Mutating a nanobody against a tetratricopeptide repeat protein

The surface this nanobody covers is a mostly helical patch on a tetratricopeptide repeat protein from Gammaproteobacteria. Acidic side chains and an arginine lie there among nonpolar and small polar residues.

Target sequence: MALIENLEAMLAQGKDSAMLRFGLGSAYFNERRYDEAIPHLRHCLTLDSGYTAAYKLLGRSLQKQGQPEEAYDVLQIGLEKALASGDKQIEREIRTFLKKNEA

Starting nanobody sequence: QVQLVESGGGLVQAGGSLRLSCAASGFSQLVWRMEWYRQAPGKEREGPLASVLSGHGTRYADSVKGRFTISRDNAKNTVYLQMNSLKPEDTAVYYCNVRNFLQPPEDGNYWGQGTQVTVSA

The two are predicted to dock like this:
Amino acid sequence: MALIENLEAMLAQGKDSAMLRFGLGSAYFNERRYDEAIPHLRHCLTLDSGYTAAYKLLGRSLQKQGQPEEAYDVLQIGLEKALASGDKQIEREIRTFLKKNEA
Amino acid sequence: QVQLVESGGGLVQAGGSLRLSCAASGFSQLVWRMEWYRQAPGKEREGPLASVLSGHGTRYADSVKGRFTISRDNAKNTVYLQMNSLKPEDTAVYYCNVRNFLQPPEDGNYWGQGTQVTVSA
Repeated sequence: MALIENLEAMLAQGKDSAMLRFGLGSAYFNERRYDEAIPHLRHCLTLDSGYTAAYKLLGRSLQKQGQPEEAYDVLQIGLEKALASGDKQIEREIRTFLKKNEA
Repeated sequence: QVQLVESGGGLVQAGGSLRLSCAASGFSQLVWRMEWYRQAPGKEREGPLASVLSGHGTRYADSVKGRFTISRDNAKNTVYLQMNSLKPEDTAVYYCNVRNFLQPPEDGNYWGQGTQVTVSA
């Protein structure tokens, strides 16, 4: 498994892509380093605005960082993308996160 | 560079209608929230009066609900505010605000210069 250090090294070499940014965002997210995940997930979406899984993780990271209004907006956009692409698993996960935002 | 241009303001009699436009230029992303605010002379800015999110529902302030309708044309990167049944108390400078969620708040929050709406009795 690529470590955060390896992914950061790839970024430093100029291999900046949506997939690399999502990989970094996902790796930081899995270590509960949400403040570090957010910039990579935003950048992923600037490179590929259809990257549905990045909306999911960005929204969840924003929830964890106490930004529920922005999280709601991001998750709603992600839900619409998942519905359009037929990705049922991401759709269910986003709906779960949206319920947590309602608390 | 990002620019917001409001238009469609003017003088109208009470009971009349106007349609405001906010055209966004300088970015191509469609993942944003658009809101309308207003500021009457000597008062604090009121808002959001109406807001729309890409693909998500609209919300309205109680003061305009049922009279104002926000909509968007993604092909033109433009949002509209249809204002019906206008009242003298709707007289204000109307501003649009755009938030681009693919950028941090300090870089992705934009305001227009405003357009005057005057409603005569």

Nothing was measured here: all structures and outcomes are computed predictions. Residues are numbered sequentially along each chain, not by an antibody scheme.

All three binding loops reach the target. In CDR1, binder Val31 rests against target Tyr55, and binder Arg33 forms a salt bridge with target Asp73. CDR2 lies around target Gln76 and Ile77, while CDR3 spans from target Arg42 and Leu45 to Glu70 and its neighbours. Each variant is made from the running best, initially the starting nanobody, and its mutations carry forward only if it improves on that design.

Problem: A colleague expects the R99S variant to bind more poorly than the running best. Does the prediction agree?

Solution: Yes, predicted binding is far poorer. Binder Arg99, in CDR3, forms a salt bridge with target Glu70 while sitting near the like charge of target Arg42. Serine is short and neutral, and the variant has no reliable placement on the target. The salt bridge seems to outweigh any repulsion.

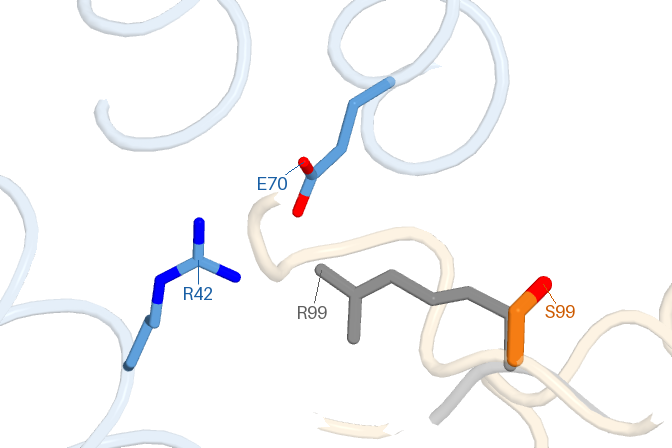
R99S laid onto the earlier design's pose near target Arg42 and Glu70, with the old side chain gray, the new one orange and target residues blue. In every panel, a dashed line is a polar contact in that particular model; only those that persist from model to model count as bonds in the text.

Problem: Do S54Y and L102N together make a better or a worse binder?

Solution: A worse one, as modelled. Binder Ser54 in CDR2 only grazes target Ile77 and Glu80, whereas binder Leu102 in CDR3 leans on target Leu45. The variant's position is uncertain. Polar asparagine may be a poor partner for a leucine, but the bulky tyrosine could also contribute.

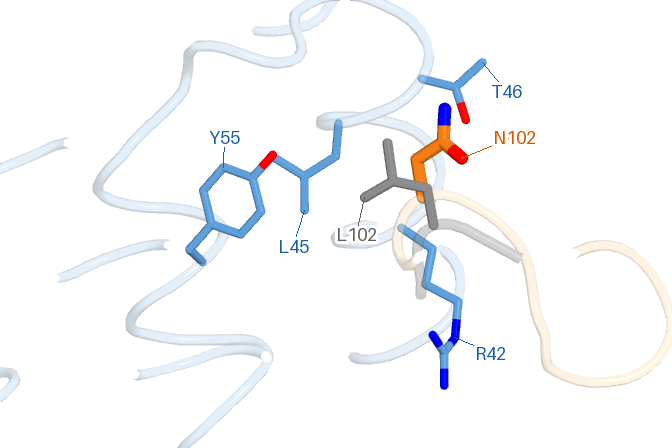
L102N beside target Arg42, Leu45, Thr46 and Tyr55.

Problem: With F101N and P104Q, is binding increased, decreased or unchanged?

Solution: Predicted binding is decreased. In CDR3, binder Phe101 lies across target Glu70, Asp73, Val74 and Ile77, and binder Pro104 brushes target Arg42. No dependable arrangement emerges for the variant. It gives up both an aromatic surface and proline's backbone restraint, and this comparison cannot separate the two.

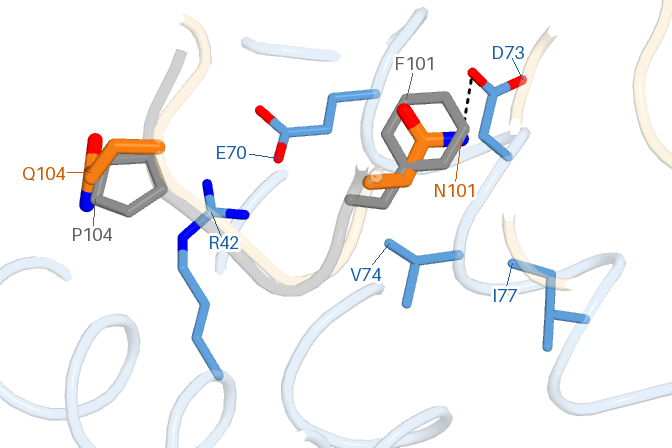
F101N and P104Q with target Arg42, Glu70, Asp73, Val74 and Ile77.

Problem: Does F101N alone undermine what the running best does well?

Solution: No, it roughly keeps pace in the prediction. Binder Asn101 retains the backbone hydrogen bond to target Arg42 and contact with Asp73, but loses the ring's other contacts. Binder Arg99 also no longer crowds target Arg42. The ring appears dispensable, which points to P104Q, alone or in combination, as the previous variant's trouble.

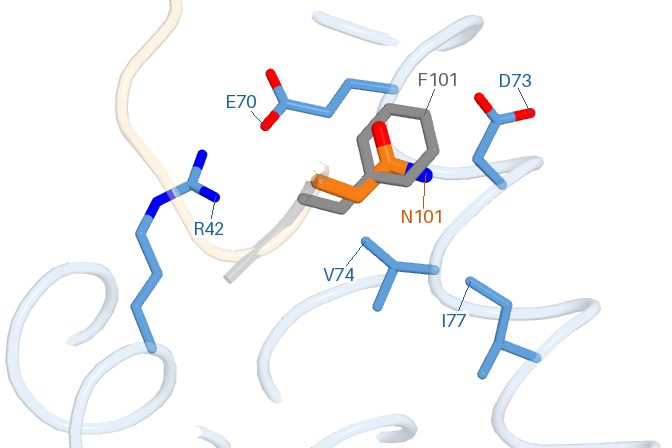
F101N among target Arg42, Glu70, Asp73, Val74 and Ile77.

Problem: Should the variant carrying Q29L and Q103L bind worse than the running best?

Solution: Yes, it is expected to bind worse. Binder Gln29 in CDR1 has no lasting target contact, while binder Gln103 in CDR3 makes a backbone hydrogen bond to target Arg42. The variant cannot be placed with confidence. Leucine could in principle keep a backbone bond, so the contacts leave the loss unexplained.

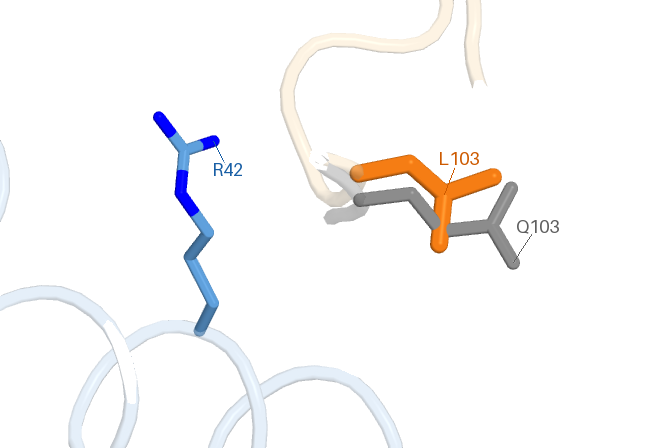
Q103L next to target Arg42.

Problem: What would you expect S54N, F101Y and L102Y to do to binding strength, if anything?

Solution: Probably nothing, as the computed outcome is about the same. Binder Asn54 gains a hydrogen bond to target Glu80. Binder Tyr101 keeps phenylalanine's contacts and adds a hydrogen bond to target Asp73. Binder Tyr102 covers target Leu45, Thr46 and Ser49 and hydrogen bonds to target Tyr55. These new bonds may only repay the cost of taking polar groups out of water.

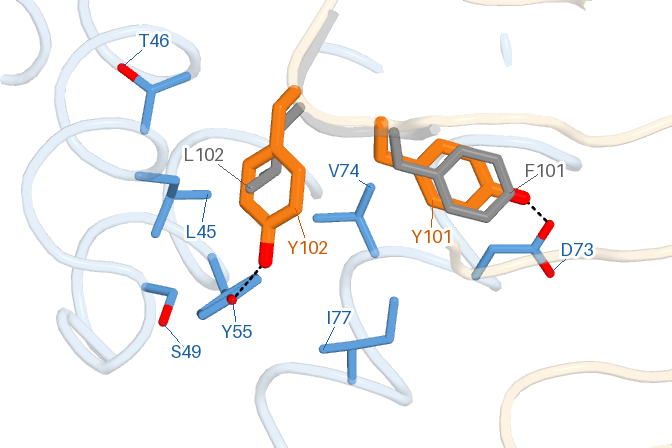
F101Y and L102Y with target Leu45, Thr46, Ser49, Tyr55 and Asp73.

Problem: Is it true, as a colleague thinks, that G55S with L102D binds more poorly than the running best?

Solution: Yes, according to the prediction. Binder Gly55 in CDR2 lies at the edge of target Glu80, and binder Leu102 meets target Leu45. The variant finds no convincing fit. Aspartate plausibly suits that nonpolar contact badly, although losing glycine's flexibility may matter too.

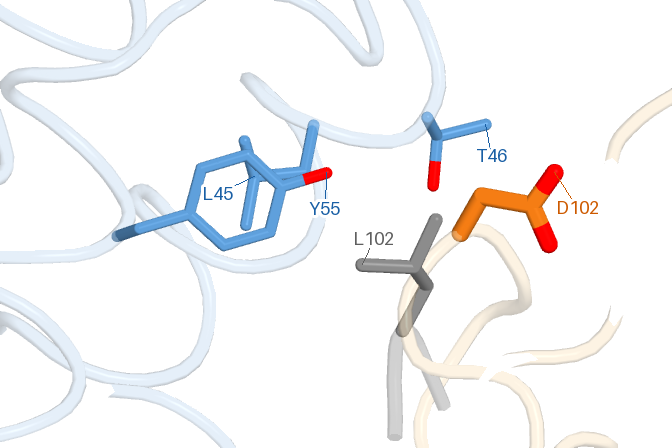
L102D near target Leu45, Thr46 and Tyr55.

Problem: Would you judge the nanobody better or worse with L53N, L102H and Q103W?

Solution: It is predicted to be worse. Binder Leu53 in CDR2 sits against target Asp73, Gln76 and Ile77. Both it and binder Leu102 become more polar, while a large tryptophan replaces the glutamine beside target Arg42. Lost nonpolar contact is a reasonable guess, but the modelled complex is too uncertain to show new contacts.

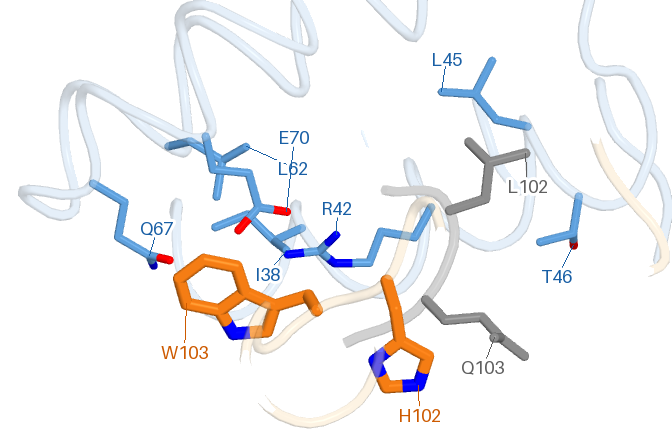
Q103W and L102H laid onto the earlier design's pose, near target Arg42, Leu45, Thr46 and Glu70.

Problem: How would you classify binding after Q103K: increased, decreased or unchanged?

Solution: Essentially unchanged, as computed. Binder Lys103 makes the same backbone hydrogen bond to target Arg42 as glutamine does. A main-chain bond can survive a change of side chain, and the added charge finds no partner.

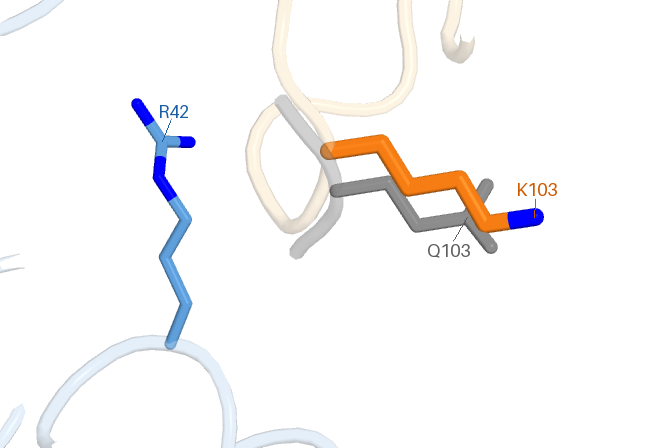
Q103K beside target Arg42.

Problem: Do Q29F, G55K and L102E undermine the running best or build on it?

Solution: They undermine it severely in the prediction, leaving no trustworthy binding geometry. In the binder, a ring replaces the unengaged Gln29, lysine replaces the glycine near target Glu80, and glutamate replaces the leucine against target Leu45. An acid at binder position 102 again accompanies a loss, though again with other mutations.

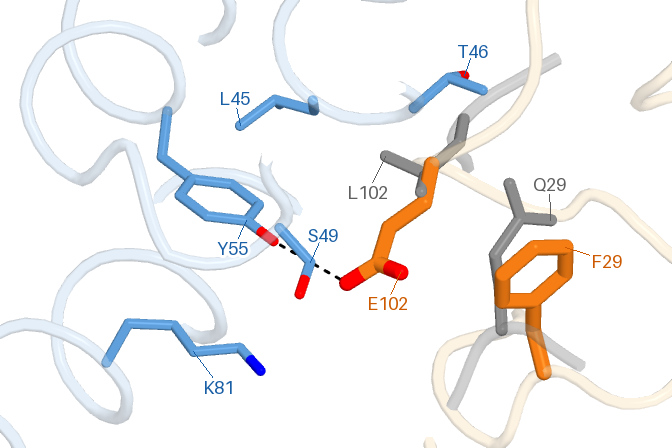
L102E and Q29F with target Leu45, Thr46, Ser49, Tyr55 and Lys81.

Problem: In deciding which designs to keep, should we expect F101L to bind worse than the running best?

Solution: No, it is predicted to bind better, and it becomes the running best. Binder Leu101 keeps the backbone hydrogen bond to target Arg42 and contact with Asp73. The ring's other contacts disappear, as does the one between binder Leu53 and target Ile77. Leucine may fit more comfortably than a ring while staying nonpolar, unlike asparagine, but the contacts alone do not explain the gain.

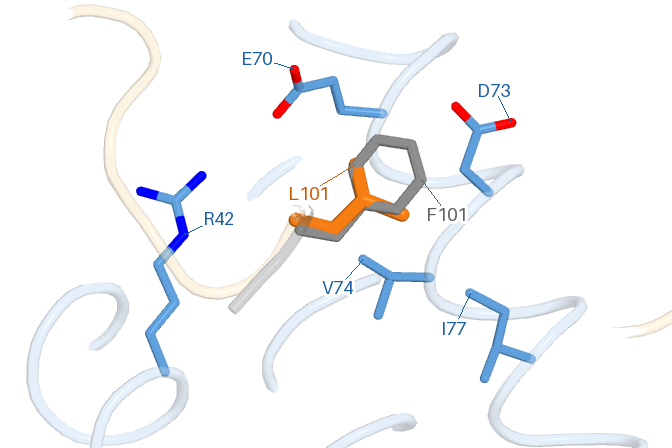
F101L among target Arg42, Glu70, Asp73, Val74 and Ile77.

Problem: A colleague suspects that L101I binds more poorly than the running best. Do you agree?

Solution: The prediction does favor the running best. Binder Ile101 touches target Asp73 and Ile77 but loses the backbone hydrogen bond to target Arg42. Binder Gln103 gains such a bond, among other shifts, while binder Val31 leaves target Tyr55 and binder Arg59 loses a salt bridge with target Asp73. Isoleucine branches next to the backbone, which may reposition the loop and its neighbours.

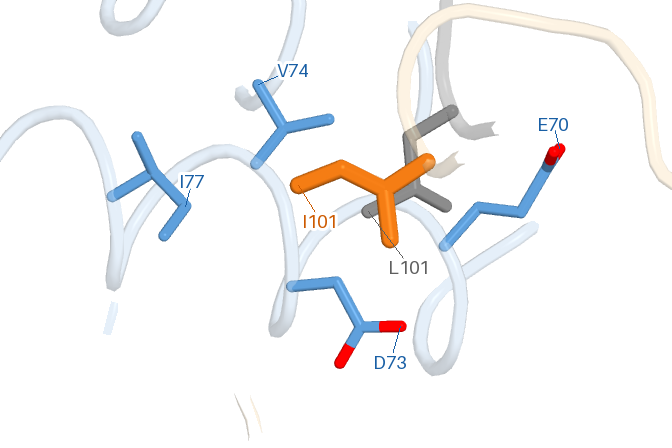
L101I with target Glu70, Asp73, Val74 and Ile77.

Problem: Do L30P and S54Y turn this design into a better or a worse binder?

Solution: A worse binder, by prediction. In CDR1, binder Pro30 loses leucine's faint contact with target Ser49, while binder Gln29 gains a hydrogen bond to the backbone of target Thr46. Binder Tyr54 reaches target Lys81, but binder His56 loses a backbone hydrogen bond to target Glu80. Both variants containing S54Y fare worse, so its bulk may disturb CDR2, although neither isolates it.

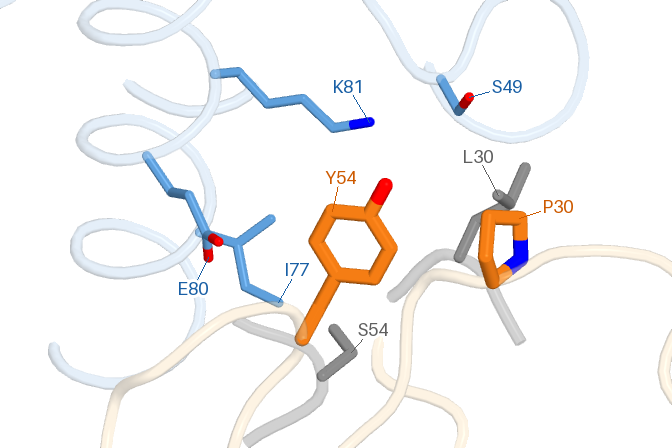
S54Y and L30P near target Ser49, Ile77, Glu80 and Lys81.

Problem: Is binding increased, decreased or unchanged by R99K with L101V?

Solution: Decreased, in the modelled complex. Binder Lys99 keeps the positive charge but not the salt bridge with target Glu70, suggesting that arginine's reach or shape matters. Binder Val101 behaves like isoleucine, touching target Asp73 and Ile77 while losing its bond to Arg42. Despite some new contacts nearby, binder Val31, His56 and Arg59 all lose interactions. Either mutation could be responsible.

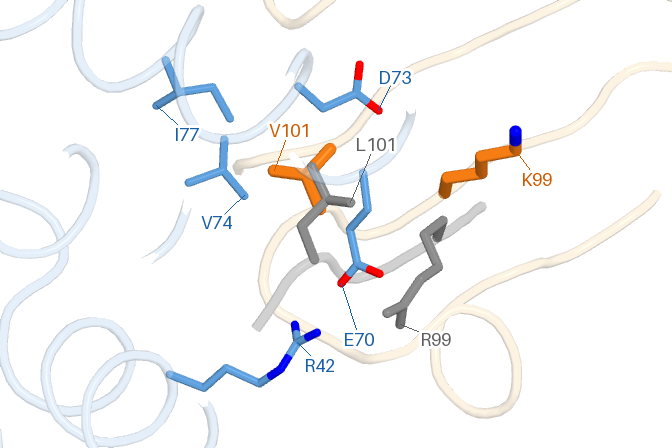
L101V and R99K with target Arg42, Glu70, Asp73, Val74 and Ile77.

Problem: Does L53K undermine the running best's hold on the target?

Solution: Yes, the predicted loss is large. Binder Leu53 nestles against target Asp73 and Gln76, and with lysine there the nanobody has no settled position. A positive charge might look attractive beside an aspartate, but this spot apparently needs leucine's compact nonpolar shape more.

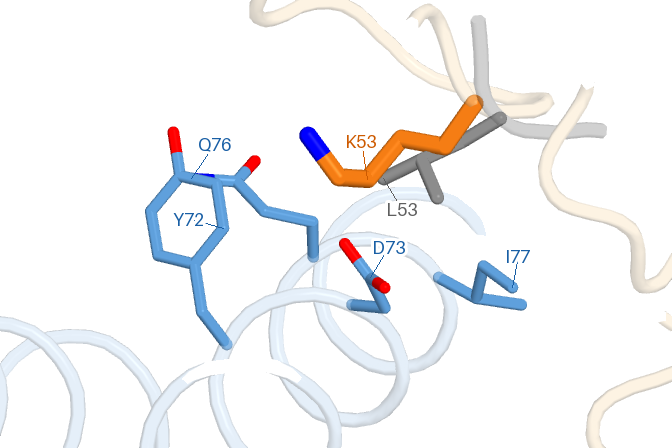
L53K beside target Tyr72, Asp73, Gln76 and Ile77.

Problem: Should a variant with N100D, Q103R and P105R bind worse than the running best?

Solution: No, it is expected to bind better, and all three CDR3 mutations join F101L in the running best. Binder Asp100, like the asparagine it replaces, makes no persistent contact, and position 103 still only skims target Arg42. Binder Arg105 comes just within reach of target Gln67 and Glu70, which proline does not, and binder Leu102 gains contact with target Arg42. Attraction to Glu70 may help, but no single mutation can take the credit.

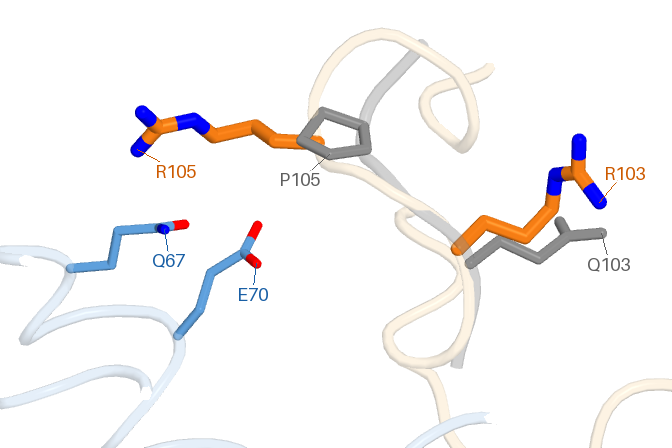
P105R and Q103R near target Gln67 and Glu70.

Problem: What, if anything, should Q29S and L30P do to the strength of binding?

Solution: Probably strengthen it: the prediction improves, and this variant becomes the running best. Binder position 29 stays unengaged, and binder Pro30 rests on target Ser49, as Leu30 does in the preceding design. The contacts offer no explanation, though proline might steady CDR1. The earlier loss with L30P may therefore reflect S54Y or the different background.

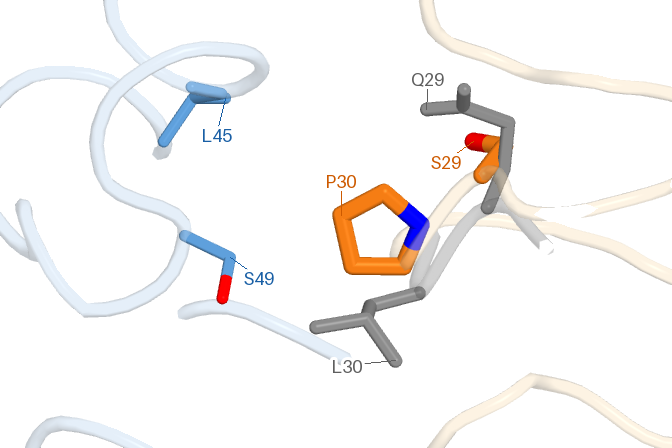
L30P and Q29S with target Leu45 and Ser49.

Problem: A colleague believes that L101A with R105E binds more poorly than the running best. What is your opinion?

Solution: It is predicted to bind far more poorly. In the running best, binder Arg105 now forms a salt bridge with target Glu70, whereas glutamate brings a like charge and makes no stable contact. Binder Ala101 keeps its bond to target Arg42 and contact with Glu70 but loses Asp73. Binder Val31 gains contacts as binder Leu53 and His56 lose some. Charge reversal and the smaller side chain may both contribute.

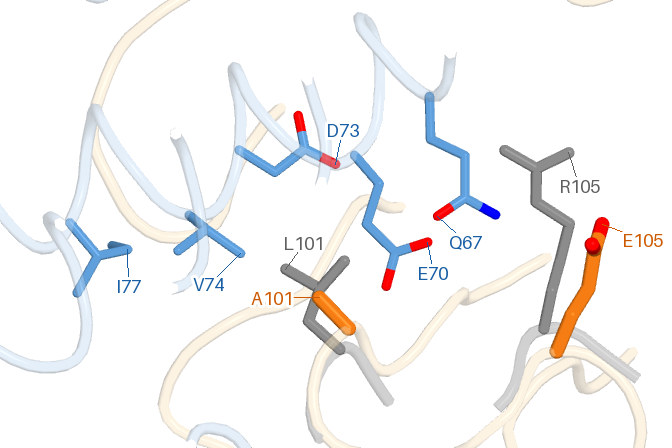
L101A and R105E with target Gln67, Glu70, Asp73, Val74 and Ile77.

The best design overall carries Q29S, L30P, N100D, F101L, Q103R and P105R. It is predicted to bind far better than the starting nanobody, with a confidently modelled interface.

Final sequence: QVQLVESGGGLVQAGGSLRLSCAASGFSSPVWRMEWYRQAPGKEREGPLASVLSGHGTRYADSVKGRFTISRDNAKNTVYLQMNSLKPEDTAVYYCNVRDLLRPREDGNYWGQGTQVTVSA

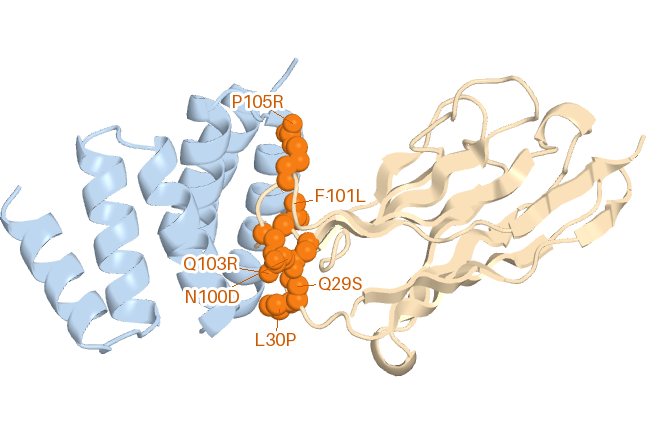
The whole final complex, with the target pale blue, the binder pale orange and side chains that differ from the start as orange spheres.

Against this target, the predictions favor arginines facing the acidic residues: binder Arg33 at target Asp73, and binder Arg99 and Arg105 at target Glu70. They also favor leucines at binder position 53, against target Asp73, Gln76 and Ile77, at position 101, against target Glu70 and Asp73, and at position 102, around target Leu45. Backbone hydrogen bonds link binder Leu101 to target Arg42 and binder His56 to target Glu80, while binder Pro30 and Val31 cover target Ser49 and Tyr55.

The clearest things to avoid in the binder are serine at 99, lysine at 53 and isoleucine in place of leucine at 101. With less certainty, since they come with other mutations, the predictions also disfavor valine or alanine at 101, acids, asparagine or histidine at 102, tyrosine at 54, glutamine at 104 and glutamate at 105. Overall, they favor well-placed charges and well-fitted leucines over simply adding contacts.